# Nanobody substitutions at a nuclease surface

The target was Phage-Barnase-EndoU-ColicinE5/D-RelE like nuclease 2 domain-containing protein.

Target sequence: MDVVKSKNDVSIRLTEERWFHVTEEHSEMAGYYFEVLETVEEPDAIYEGKAGECIAIREIEDGKNIVVVYRELSKEDGFVITAFLTKRKKQFERRRKIWKQ

Starting nanobody, numbered sequentially rather than by an antibody scheme: EVQLLESGGGEVQPGGSLRLSCAASGFTFSDYSMSWYRQAPGKQREWVSIILKLGSTFYAESVKGRFTISRDNAKNTLYLQMSSLRAEDTAVYYCARKRPGAPLPSGGEPGHYWGQGTLVTVKP

Predicted structure:
Amino acid sequence: MDVVKSKNDVSIRLTEERWFHVTEEHSEMAGYYFEVLETVEEPDAIYEGKAGECIAIREIEDGKNIVVVYRELSKEDGFVITAFLTKRKKQFERRRKIWKQ
Amino acid sequence: EVQLLESGGGEVQPGGSLRLSCAASGFTFSDYSMSWYRQAPGKQREWVSIILKLGSTFYAESVKGRFTISRDNAKNTLYLQMSSLRAEDTAVYYCARKRPGAPLPSGGEPGHYWGQGTLVTVKP
Repeated sequence: MDVVKSKNDVSIRLTEERWFHVTEEHSEMAGYYFEVLETVEEPDAIYEGKAGECIAIREIEDGKNIVVVYRELSKEDGFVITAFLTKRKKQFERRRKIWKQ
Repeated sequence: EVQLLESGGGEVQPGGSLRLSCAASGFTFSDYSMSWYRQAPGKQREWVSIILKLGSTFYAESVKGRFTISRDNAKNTLYLQMSSLRAEDTAVYYCARKRPGAPLPSGGEPGHYWGQGTLVTVKP
């Protein structure tokens, strides 16, 4: 299990169990483990999800974006829900932006 | 062009310490996660440690508590402080710039930038 700080200084956990579920649902994420951690720590933007989750987005290469969905459970604890790659970040730009670089 | 130049290897007794350095050039050092790998004779190259752009550090279980990765962005230099060294730590140590989407390399894979390596020998 590894932990990084969000932009709200909340400890966000990426557990082995959650990583297994991410790679099961999004097989393209194999090899992006540290990029998930970096995206939580240093996103290009964060948008609010419908259930109050945080959607962190970072462009990594060739117009490819990594999307990391995480939840802050408290001021001191949170976790990564899922992550995936996309070339189409416009769908998130209609959401409330809660952080930008 | 990307260049990574390791130094600081040598012979050391069990329980001893060494500090490895990796001088980086040809890219914006502070924009990249940086890592250490090692390869013992006759074995696959294995991941040792990574430091992310913003300074978070992670370690292989075999070195956790004994090795400390750090970086100095002003000097474009990556470090590995090794302590409590053991015979099984004998290997060529490589500095690497992590590429997005690449699995942890086991050897020979294209797409990573690697240094030439520095040899660490822990005497039996």

All structures and binding effects described here were computed, and none was measured.

## CDR1 and CDR3

We began with S33->K in the nanobody's CDR1, where serine made a hydrogen bond to target E38. The design was predicted to bind more tightly and became the running best. Lysine lay against target F34 and E35 and formed salt bridges with E35 and E38. Its length and positive charge probably suited these acidic neighbours, about a helical turn apart.

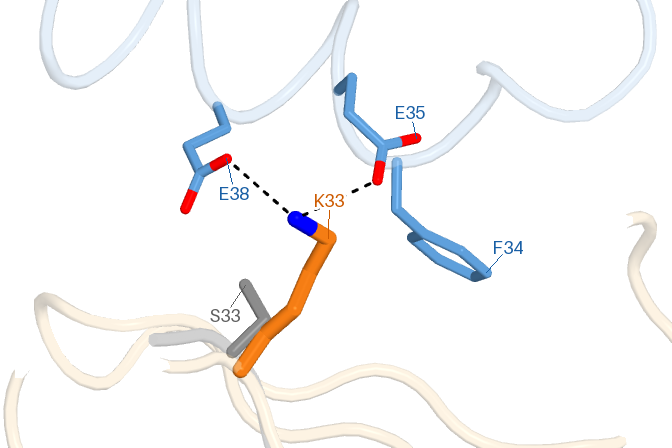
S33->K near target F34, E35 and E38, with the old side chain gray, the new one orange and target residues blue. Each close-up shows one of several predicted models, with close polar atoms joined by dashes; the text counts only contacts that most of the models share.

With K33 in place came K98->R in CDR3. This lysine had a salt bridge to target E35 and a hydrogen bond to the backbone of target G31. Predicted binding was essentially unchanged, so K98 stayed. Arginine made the same contacts, suggesting that either long, positive side chain could serve.

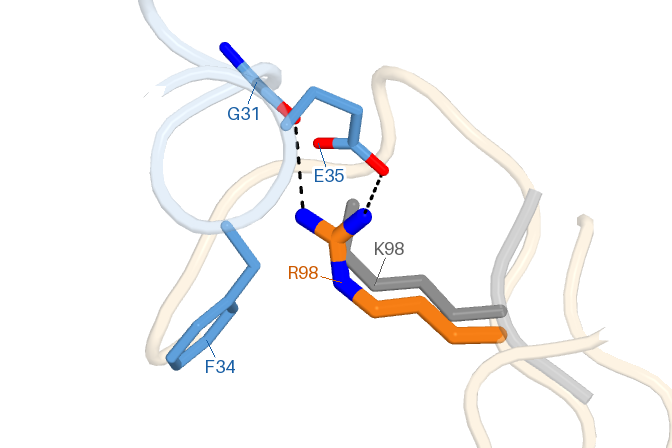
K98->R beside target G31, F34 and E35.

Further along the loop, A102->H replaced an alanine that only grazed target G31. Binding was predicted to be weaker than for the running best. Histidine merely brushed target A30 and G31, and those contacts did not explain the loss.

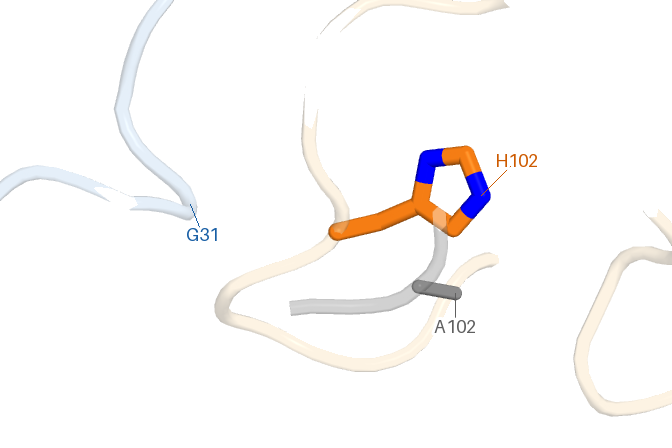
A102->H near target G31, with the old binder laid onto the new pose.

## CDR2 and the neighbouring loops

In CDR2, F58->E replaced a ring that rested against target D2, V4, F34 and L37. This design was predicted to bind far more weakly, and it could not be placed reliably on the target. We can infer a likely cause: glutamate gave up the ring's hydrophobic contact and brought a negative charge toward target D2.

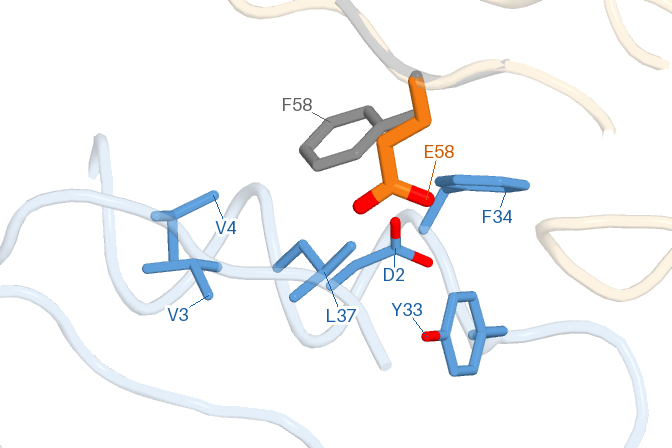
F58->E laid onto the earlier design's pose, near target D2, V4, F34 and L37.

K53->L changed a lysine that lay against target E42 in a salt bridge, close to the like charge of target R58. The prediction was for much weaker binding. No dependable bound arrangement emerged, but losing the attraction to E42 may have outweighed any relief from repulsion.

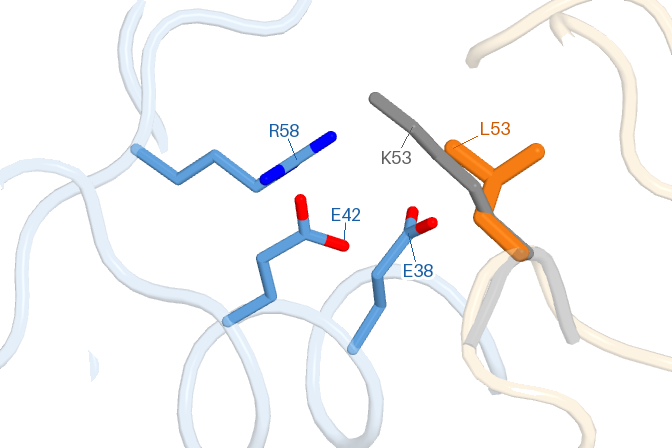
K53->L beside target E38, E42 and R58.

Next came K33->S + P105->G + E109->P. K33 bridged to target E35 and E38, while the two CDR3 residues had no lasting target contact. The combination was predicted to bind more weakly, and its position on the target was uncertain. Removing the positive charge was a plausible cause, although the other substitutions could also have changed the loop's shape.

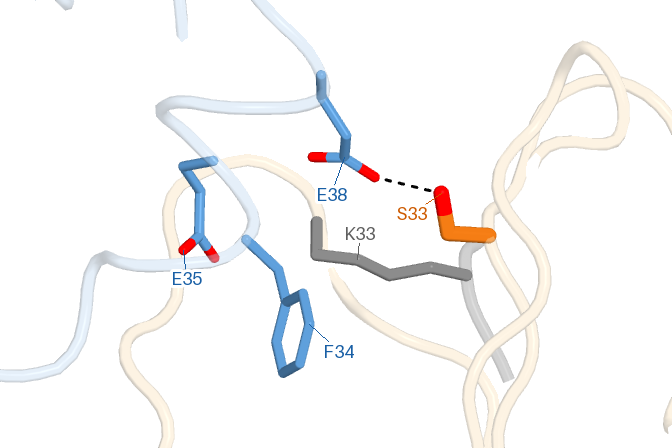
K33->S near target F34, E35 and E38.

Back in CDR2, L52->F replaced a leucine resting on target F34 and E38. This design was predicted to bind more tightly, so F52 joined K33 in the running best. Phenylalanine kept those contacts and also reached target L37. The broader ring probably covered more of the helix's hydrophobic surface, shielding it from water.

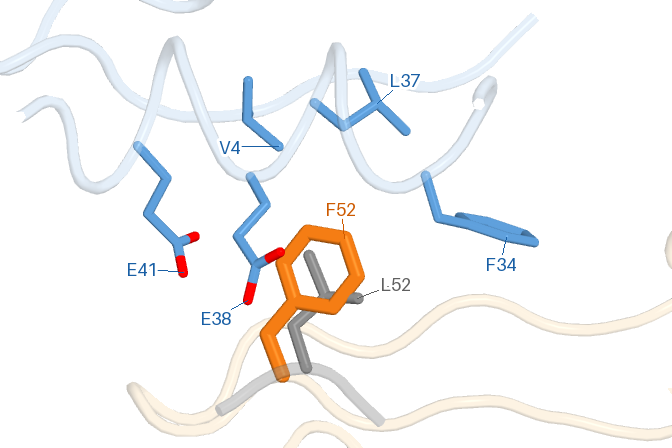
L52->F among target V4, F34, L37, E38 and E41.

P100->M altered a CDR3 proline that touched target E35. Predicted binding stayed about level, and P100 was retained. Methionine reached target Y32 and I60 as well as E35. Perhaps the cost of ordering a flexible residue in place of rigid proline cancelled the wider contact.

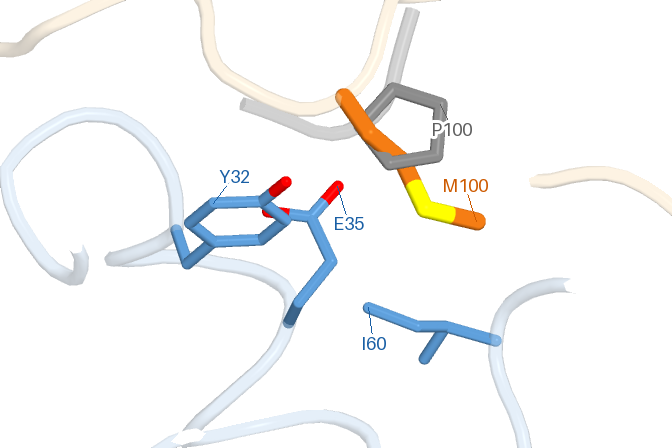
P100->M beside target Y32, E35 and I60.

F52->M exchanged the ring lying across target F34, L37 and E38 for a flexible chain. The design was predicted to bind far more weakly than the running best. Methionine kept F34 and E38 but missed L37, and binder G101 lost its backbone hydrogen bond to target G31. Position 52 seemed to need a particular shape as well as hydrophobicity.

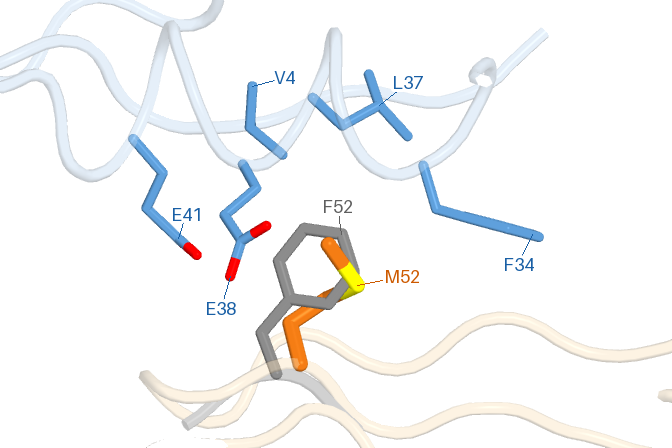
F52->M among target V4, F34, L37, E38 and E41.

## Around the target's glutamates and G31 loop

L54->F + S56->P + G101->Q changed two loops together. L54 touched target E41 and E42, S56 hydrogen-bonded to target E41, and G101 bonded backbone to backbone with target G31. Much weaker binding was predicted.

The nanobody shifted, with F54 touching only target E42 and P56 meeting target E41 without the hydrogen bond. Q101 traded the G31 bond for a hydrogen bond to target Y32 and a backbone hydrogen bond with target E61. Binder K98 and P110 gained packing contacts, while K53, P100 and L104 lost some. The new interactions apparently could not replace the old fit, though no single substitution could be blamed.

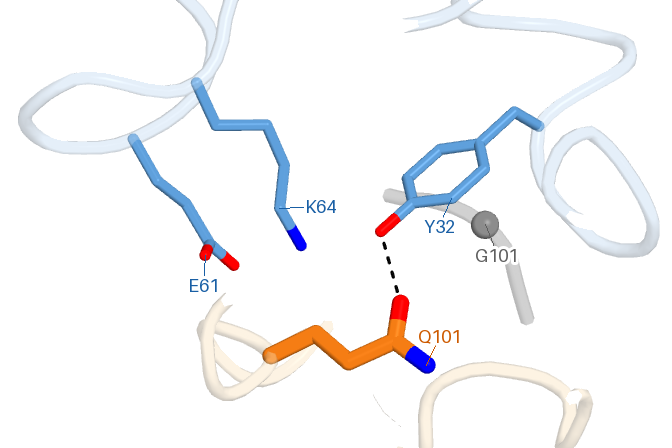
G101->Q near target Y32, E61 and K64, with the old binder laid onto the new pose.

Then K33->S was tried alone, replacing the lysine paired with target E35 and E38. The design was predicted to bind more weakly. Serine offered only a hydrogen bond to E38. Binder P103 settled against target G31 and Y32, but K98 and G101 lost their hydrogen bonds to G31, and P100 left E35. The lysine therefore seemed to help position CDR3 as well as match the target's charge.

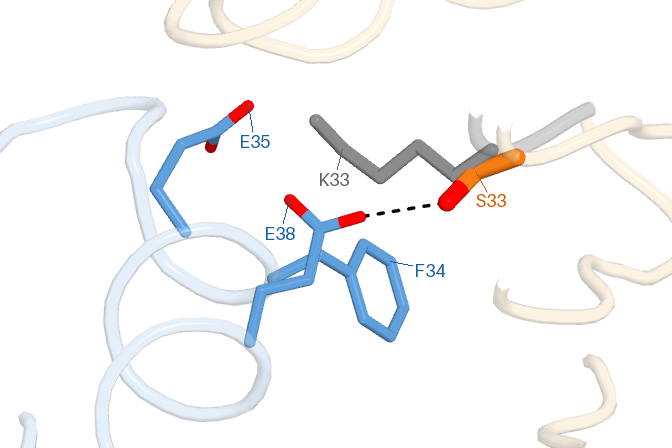
K33->S beside target F34, E35 and E38.

In K53->R + P103->R + G107->A, the old lysine bridged to target E42 near target R58, the proline skimmed target G31, and the glycine had no regular partner. This design was predicted to bind more tightly, and all three substitutions entered the running best. R53 kept the salt bridge without the close approach to target R58, R103 lightly touched target A30 and G31, and A107 made no stable contact. Less repulsion, or more positive charge near an acidic surface, might have helped, but the contributions were not separated.

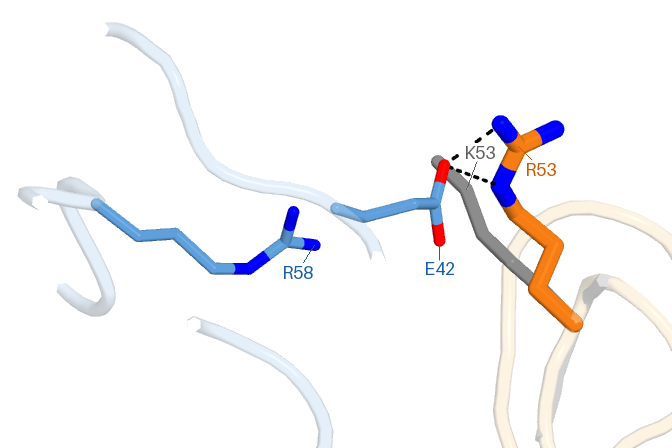
K53->R near target E42 and R58.

## Along the target helix at F34 and L37

K33->A + F52->L + G108->S replaced the lysine bridging target E35 and E38, the ring covering target F34, L37 and E38, and a glycine without a consistent contact. The result was predicted to bind far more weakly. Neither A33 nor S108 held a target contact, and L52 touched only E38. Binder K98 also left target F34, while R53 came near target R58. Losing charge pairing and hydrophobic coverage together probably loosened the hold on the helix.

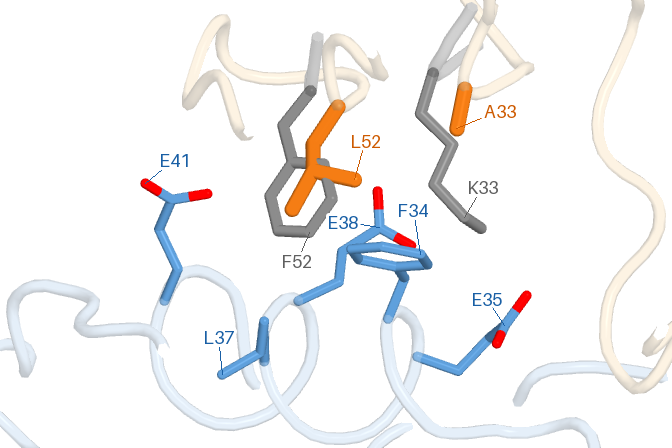
F52->L + K33->A beside target F34, E35, L37, E38 and E41.

K33->A + P105->G + P110->S changed that same lysine along with two prolines that had no persistent target contact. Here the nanobody was predicted to bind more weakly than the running best. Alanine scarcely reached target E38, and binder G101 lost its bond to target G31. This fitted the earlier evidence for lysine, although removing the prolines might also have loosened CDR3.

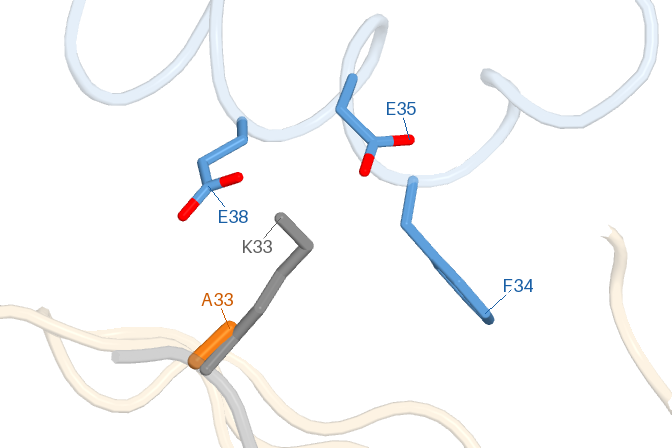
K33->A near target F34, E35 and E38.

F58->T put a small polar residue in place of the ring contacting target D2, F34 and L37. Predicted binding was far weaker, with no trustworthy placement of the nanobody. Because threonine is neutral, charge alone could not explain both results at this position. The missing ring was the likelier common cause.

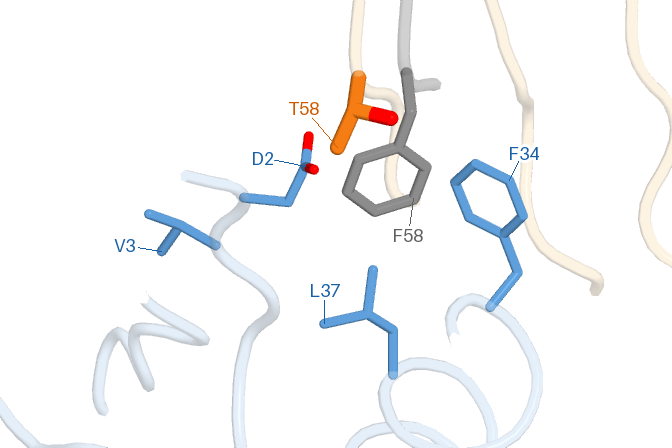
F58->T beside target D2, V3, F34 and L37.

F52->L, on its own, restored the starting leucine where phenylalanine met target F34, L37 and E38. The design was predicted to bind more weakly and was set aside. Leucine contacted only E38, again suggesting that the ring's reach mattered.

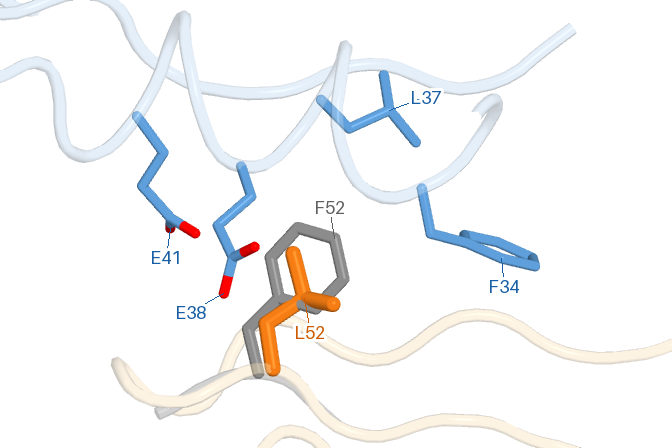
F52->L near target F34, L37, E38 and E41.

## The whole interface

The best design overall carried S33->K + L52->F + K53->R + P103->R + G107->A. It was predicted to bind far more tightly than the starting nanobody, and its interface was modelled with moderate confidence.

Final sequence: EVQLLESGGGEVQPGGSLRLSCAASGFTFSDYKMSWYRQAPGKQREWVSIIFRLGSTFYAESVKGRFTISRDNAKNTLYLQMSSLRAEDTAVYYCARKRPGARLPSAGEPGHYWGQGTLVTVKP

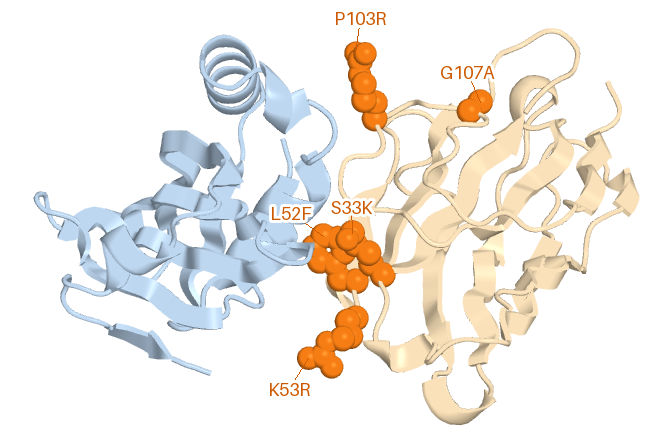
The final complex, with the target pale blue, the binder pale orange and side chains that differ from the start as orange spheres.

So what did this target want from a binder? The predictions favored aromatic rings at binder positions 52 and 58 over target F34 and L37, with binder W47 and I50 also meeting F34. Around that patch they favored long, positive side chains: lysine at 33 for target E35 and E38, lysine or arginine at 98 for E35, and a positive residue at 53 for E42. Binder L54 and S56 met target E41, while P100 and G101 lay by the target's G31 and Y32.

The predictions argued against short side chains at 33, leucine or methionine at 52, leucine at 53, acidic or small polar residues at 58, and histidine at 102. They also favored preserving the backbone hydrogen bond between binder G101 and target G31, which several designs with weaker predicted binding had lost, although its contribution was never isolated.